How can a small protein grip a surface where oily patches lie among hydroxyls, amides, exposed backbone and charges of both signs? That is the problem at this site on spermidine synthase SpeE from Methylococcaceae, the target of an 84-residue minibinder. Every structure and every change in binding described here is computed, not measured.

The target sequence is: MYKYDGLVIYQNHDDEGVLEVVEEKGIRSLHFGSTSRQSSISLTDPESLHLPYTRAMTSWLLFKETVNDALILGLGGGSLARHLLYHFPECRLHAVEYRASVVKIARSHFGLPLDTRLKVIVDDAGNYVRHHAQSGPAQHDLILIDTFDSEGLADSVVSAAFFDACNILLKPDGILVINLWGNETTAFGSCLNWLEQIFNQKVLVLPVRKRGNMIAVALKQRTGKFDMKALKARAVELEQQYQIEFPNYVKDFNTHNSRSIQAVLTK

The starting binder is: SLGPKRISISEELRREIISYLEKLLKELEEKGDEDNAMYVRNLIVLLRQEEFHRKFFRINANLIMEGADVDPRLRELMEEVIAN

This is the structural model for those sequences.
């Protein structure tokens, strides 16, 4: 039986397994040996975020107006990196990716630019953050974590030490966003517990509709700028600006985080 | 603190909710509704723990109450857990 309905335009293997690039109906997707799409790009609108979970990972914009320094853990096809580079011209980015082959594919097939604002590092995400938290300053406005693969959440991410290191690396008004998989109940529960402890309960969970992803958004400090009315108005403005469903995210944050949303919105 | 992160419920309430959830899971699997089936499986796993994370229960319960045809008694029971 055929694995994909589309055309396989690239196939390779590394020590972690198979990598395939598949095109179907104007969408190019990265696969790690299964029908699951690890990354996708619209060939007619490559600056848009095609996969719903990547759009949900922009929900930090509800709470923070700009980003000047971002850390991306898990590059994939580079959709989040390209989005930040496109919309935030002053933002400097570090992207950490475990598989050198993924970096090559992101550049060759997914339009990841050779941009002086972007530094790509081939390393383990856990090793990277723990090493830099020992000696580096709290420098990042934003940490985006997308280390999920066909085997589930990366082992180096499922630890209190990892999230503590991330918190240390964030500026006081910094935000962490992580892509979690909802059917890994024990790992998800543990990550959520650690995030809530480390970020003093300022953690919001956003389920990705009709997908298994659950996005956790953790704020180092509560925002001083938004009550719920202001947040709803901001969501409408962001939807117009980015063509991303921010009003739905506000609704879902309120529905699923009724207690913790108050910790985020009030001074 | 914002209230307890982990909760437990009586064995009687646990058994009744799981019974309804298992029936719903069969229906969803027969329909091929894998998204809602996943949320139901998560709830069953959580409820088999002596204590479980309140927020994770609420998320999965709200998702199936929004997206599936949930028996009114199951809805009432899950809402009781959420309110606790």
């Amino acid at each position: 039986m055929y694995k994909y309905d589309g055309l396989v335009i690239y196939q390779n293997h590394d020590d972690e397994g198979v990598l395939e690039v598949v095109e179907e109906k104007g969408i190019r997707s990265l696969h790690f040996g299964s029908t699951s799409r690890q990354s996708s790009i619209s060939l007619t609108d490559p600056e848009s975020l095609h996969l719903p979970y990547t759009r949900a990972m922009t929900s930090w914009l509800l709470f923070k107006e700009t980003v000047n320094d971002a850390l991306i853990l898990g590059l994939g096809g580079g959709s989040l990196a390209r989005h930040l580079l496109y919309h935030f011209p002053e933002c400097r980015l570090h992207a950490v990716e475990y598989r050198a082959s993924v970096v090559k594919i992101a550049r060759s097939h997914f339009g990841l630019p050779l941009d002086t604002r972007l530094k790509v590092i081939v390393d383990d995400a856990g090793n990277y953050v723990r090493h830099h938290a020992q000696s580096g300053p709290a420098q990042h406005d934003l940490i985006l974590i997308d280390t999920f693969d066909s085997e589930g959440l990366a082992d180096s991410v499922v630890s209190a030490a990892f999230f503590d290191a991330c918190n240390i690396l964030l500026k006081p008004d910094g935000i962490l966003v992580i892509n979690l998989w909802g059917n890994e109940t024990t790992a998800f529960g543990s990550c959520l517990n650690w995030l809530e402890q480390i970020f003093n309960q300022k953690v919001l969970v956003l389920p990705v509709r009709k997908r298994g992803n659950m996005i956790a958004v953790a704020l180092k400090q509560r925002t001083g700028k938004f009550d719920m009315k202001a947040l709803k108005a901001r969501a409408v403005e962001l939807e117009q600006q980015y063509q991303i469903e921010f009003p739905n995210y506000v609704k879902d944050f309120n529905t699923h985080n009724s207690r913790s949303i108050q910790a985020v919105l009030t001074k | 603190s914002l209230g307890p992160k982990r909760i437990s419920i009586s064995e009687e309430l646990r058994r009744e909710i799981i019974s309804y959830l298992e029936k719903l899971l069969k229906e969803l699997e027969e329909k091929g509704d894998e998204d809602n089936a996943m949320y139901v499986r998560n709830l069953i796993v959580l409820l088999r723990q002596e204590e479980f994370h309140r927020k994770f229960f609420r998320i999965n319960a709200n998702l199936i109450m929004e997206g599936a045809d949930v028996d009114p008694r199951l809805r009432e029971l899950m809402e009781e857990v959420i309110a606790n």

Is the binder improved by F56A, which trims a helix 3 phenylalanine resting against the target's Thr185, Phe188 and Met214? It appears so: predicted binding improves, and the swap is kept. Ala56 only grazes target Phe188 and Leu192, but the binder's His53 now meets target Gly189, and its Arg58 hydrogen-bonds to the backbone of target His256. Binder Arg54 also escapes the like charge of target Arg259. Removing the bulky ring may let neighboring residues settle better.

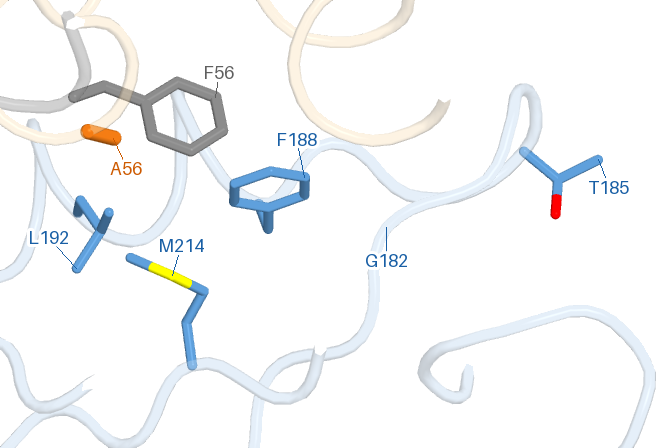
F56A, with the old side chain gray, the new one orange, and target residues including Thr185, Phe188 and Met214 blue. These views use one predicted model apiece and draw its polar contacts as dashes; some don't hold up in repeat predictions, and the text doesn't count them.

Would you expect K55T to loosen the hold? This helix 3 lysine forms a salt bridge with target Glu196 and hydrogen-bonds to the target's Asn257, Ser260 and Val203 backbone.

Yes, the predicted hold loosens greatly against the best design so far, and the candidate has no reliable bound position. Threonine is short and uncharged, so it probably cannot tie those partners together.

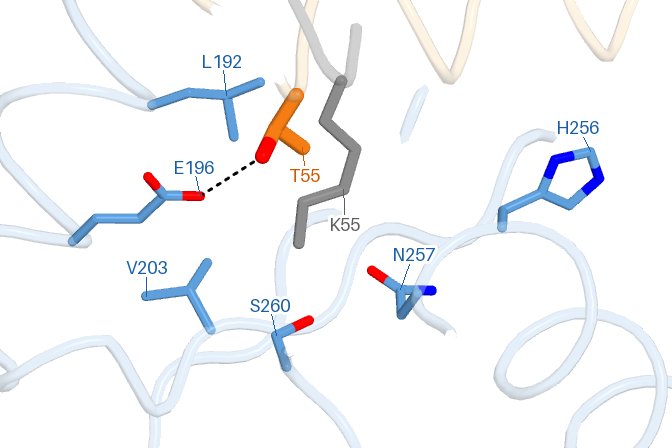
K55T among the target's Glu196, Val203, Asn257 and Ser260.

Would Y39E tighten or loosen the grip? The binder's Tyr39, on helix 2, lies against target Gly212 and hydrogen-bonds to the backbone of target Val208 and Lys210.

It is predicted to loosen it sharply, leaving no convincing arrangement of the complex. Glutamate lacks both the ring and the hydrogen-donating hydroxyl, which likely suit this stretch of exposed backbone.

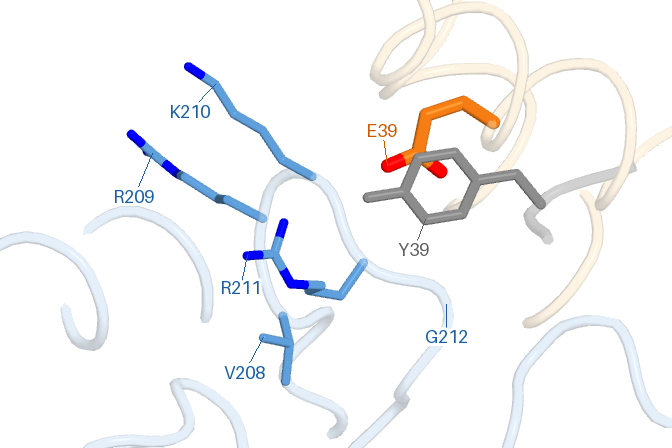
Y39E beside the target's Val208, Lys210 and Gly212.

Does L63I help or hurt, at a helix 3 leucine that leans on target Pro207? It hurts predicted binding, so leucine stays. Isoleucine touches the same proline, and the contacts do not explain the loss. Branching closer to the backbone may suit the helix less well.

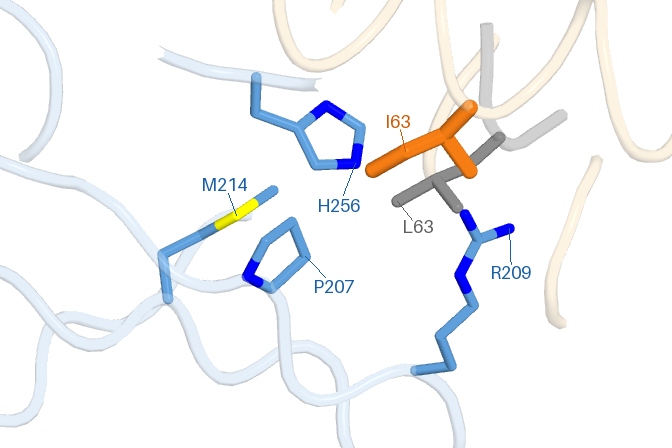
L63I near the target's Pro207, Met214 and His256.

Is there reason to worry about E51L, which replaces a binder loop glutamate that just brushes target Asn193? Yes, binding is predicted to worsen greatly, and the candidate cannot be placed on the target with confidence. So faint a contact hardly accounts for this. Perhaps the loop needs a water-friendly residue here to keep its shape.

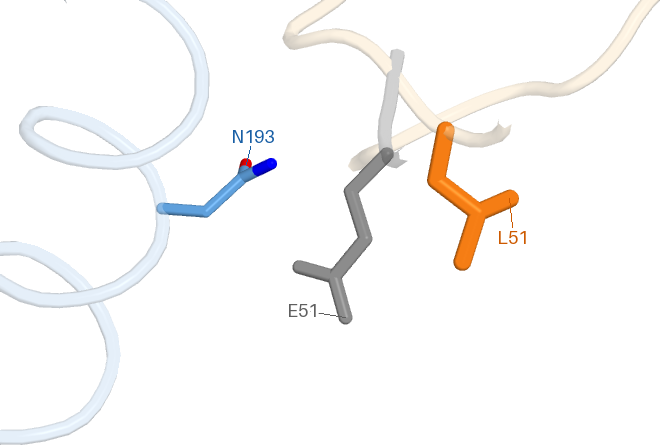
E51L near target Asn193, with the variant laid onto the earlier design's pose.

Is the binder improved by L46F, which enlarges a helix 2 leucine in contact with target Phe188? It appears not; modelled binding is far worse, with no dependable docked structure. Both side chains are hydrophobic, so the likely trouble is fitting a larger, rigid ring. The best design so far still carries only F56A.

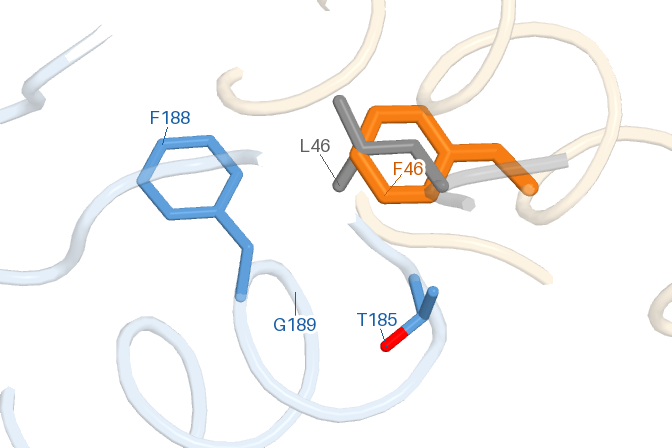
L46F with the target's Thr185, Phe188 and Gly189.

Would you expect K5N, at a binder loop lysine with no lasting target contact, to loosen the hold? No, the predicted hold tightens greatly, and the swap is carried forward. Asn5 lies against target Glu196 and hydrogen-bonds to it and to target Gln201, suggesting that a short amide suits this polar patch.

The binder also shifts. Its Arg58 trades the target's His256 backbone for Ser258, its Asn62 touches and hydrogen-bonds to target His256, and its His53 leaves target Gly189. Some of the gain may come from this reseating.

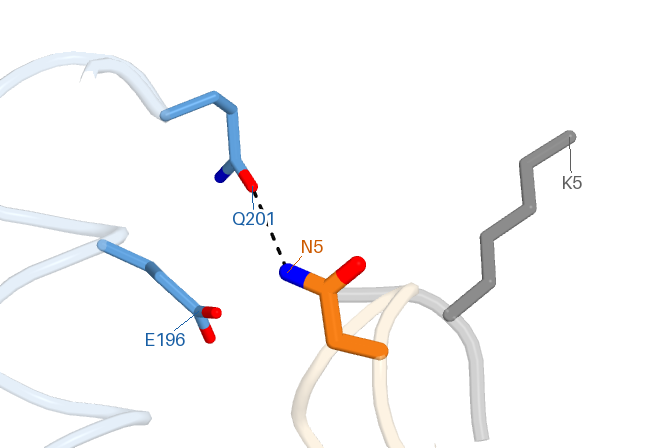
K5N with target Glu196 and Gln201, the old binder laid onto the new pose.

Would D35Q tighten or loosen the grip, where a helix 2 aspartate sits against target Lys210? Loosen it, by a large predicted margin relative to F56A+K5N. Glutamine still touches the lysine, but binder Arg58 loses its hydrogen bond to target Ser258. The negative charge probably matters beside the target's basic loop of Arg209, Lys210 and Arg211.

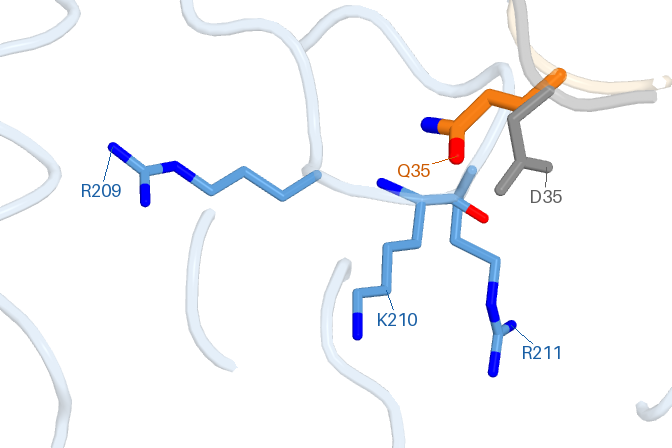
D35Q beside the target's Arg209, Lys210 and Arg211.

Does N62E help or hurt, given that this helix 3 asparagine both rests on and hydrogen-bonds to target His256? It hurts in the prediction and is dropped. Glutamate keeps a hydrogen bond to the histidine but no longer nestles against it. Binder His53 regains target Gly189, while binder Asn5 loses its bond to target Gln201. The compact, neutral amide may simply fit the ring better.

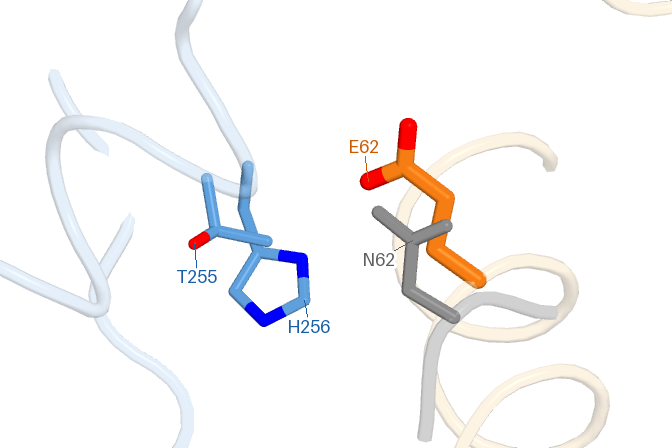
N62E next to the target's Thr255 and His256.

Should R6Y be a worry, when it replaces a binder loop arginine lying against target Asn193? No, it should enhance binding, and it joins the best design so far. Tyr6 keeps that contact and hydrogen-bonds to the backbone of target Gly189, so a ring tipped with a hydroxyl seems to suit this target helix.

Nearby, binder Asn5 gains a hydrogen bond to target Asn193, and binder Asn42 and His53 meet target Thr185 and Gly189, respectively. Hydrogen bonds from binder Gln49 to target Thr185 and from binder Asn62 to target His256 are lost.

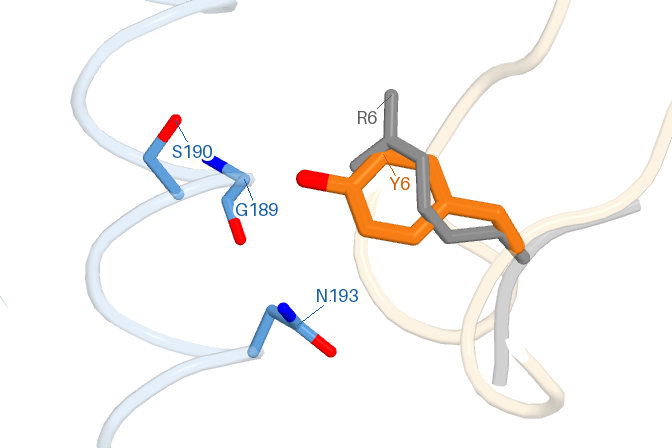
R6Y with the target's Gly189, Ser190 and Asn193.

Is the binder improved by A56V, now that this helix 3 alanine sits against target Phe188? It appears not; predicted binding is about the same, and alanine stays. Valine touches target Thr185 as well as Phe188, but binder Val45 loses contact with that threonine and binder Asn5 loses its bond to target Gln201. These changes may cancel, at a position that seems to accept small side chains more readily than phenylalanine.

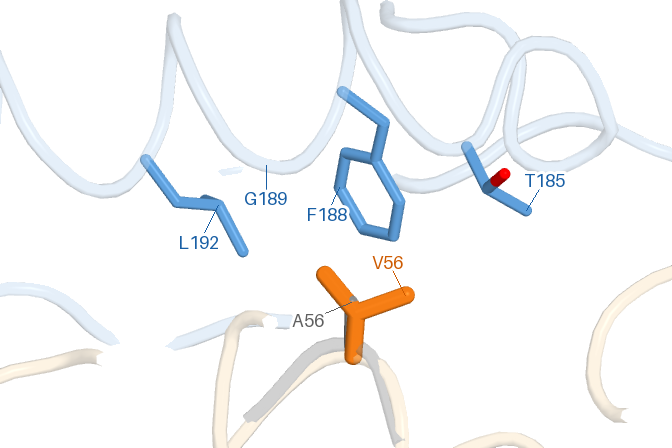
A56V among the target's Thr185, Phe188 and Leu192.

Would you expect N5Q to loosen the hold, with the binder's loop asparagine hydrogen-bonded to target Asn193, Glu196 and Gln201? Yes, the computed hold loosens, and asparagine is retained. Glutamine still touches Glu196, but of these target residues it bonds only to Gln201. Its extra methylene probably carries the amide out of line with the others.

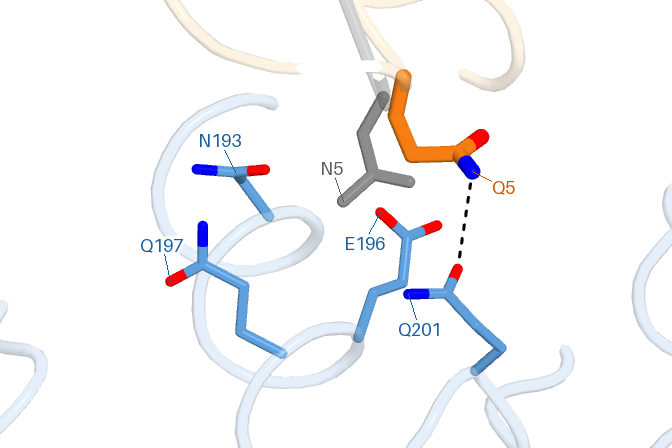
N5Q with the target's Asn193, Glu196 and Gln201.

Would E66A tighten or loosen the grip, at a helix 3 glutamate that forms a salt bridge with target Arg209? Loosen it, the prediction says, so the candidate is set aside. Alanine finds no consistent partner, and binder Asn5 loses its bond to target Gln201. The missing charge pair is the simplest explanation.

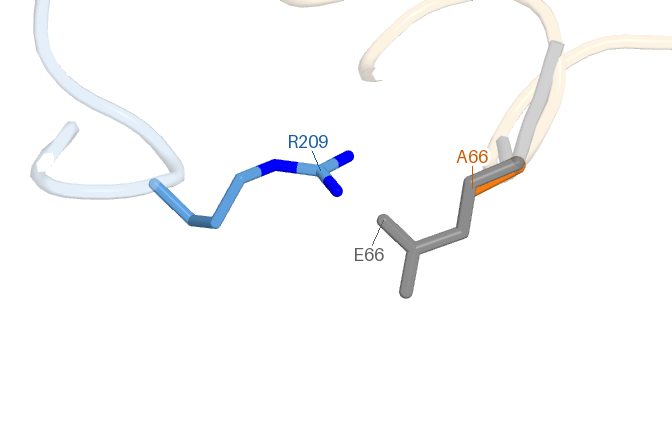
E66A and the target's Arg209.

Does V45D help or hurt, where a helix 2 valine presses on target Thr185? It helps predicted binding, and the swap is kept. Aspartate stays against the threonine and adds a hydrogen bond, while binder Gln49 regains its own bond to the same residue. Threonine offers a hydroxyl as well as a methyl group, which probably rewards a partner able to accept a hydrogen bond.

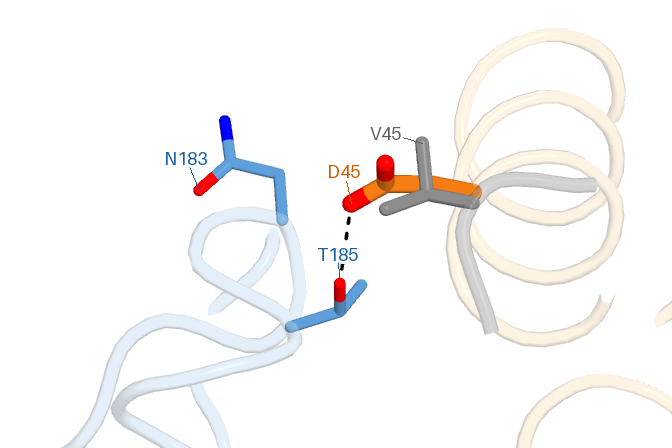
V45D beside the target's Asn183 and Thr185.

Which candidate ranks highest overall? It is F56A+K5N+R6Y+V45D, which has a confidently modelled interface and is predicted to bind far better than the start.

Its sequence is: SLGPNYISISEELRREIISYLEKLLKELEEKGDEDNAMYVRNLIDLLRQEEFHRKAFRINANLIMEGADVDPRLRELMEEVIAN

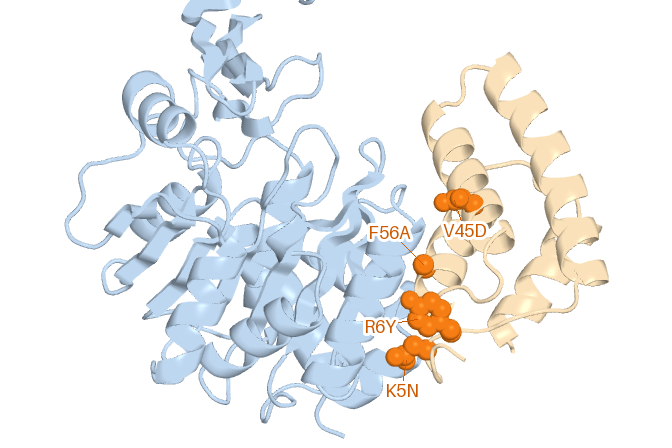
The whole final complex, with the target pale blue, the binder pale orange and side chains that differ from the start as orange spheres.

What, then, does this target want from a binder? Along the target's helix from Thr185 to Glu196, the predictions favor well-placed hydrogen bonds: a short amide at binder position 5 for Asn193 and Glu196, tyrosine at 6 for the Gly189 and Ser190 backbone, and aspartate at 45 for Thr185. They also favor complementary charges, with binder Lys55 reaching into a polar cluster and binder Asp35 and Glu66 facing the target's basic loop.

For packing, the predictions favor alanine or valine at binder position 56, leucines at 46 and 63, and asparagine at 62. The binder's untested Ile59 covers target Val205, Pro207 and Met214. Binder Tyr39 and Glu51 look worth keeping, although neither is a prominent contact in the final model. The predictions argue against phenylalanine at 46 or 56, a longer amide at 5, and removing the charges at 35, 51, 55 or 66.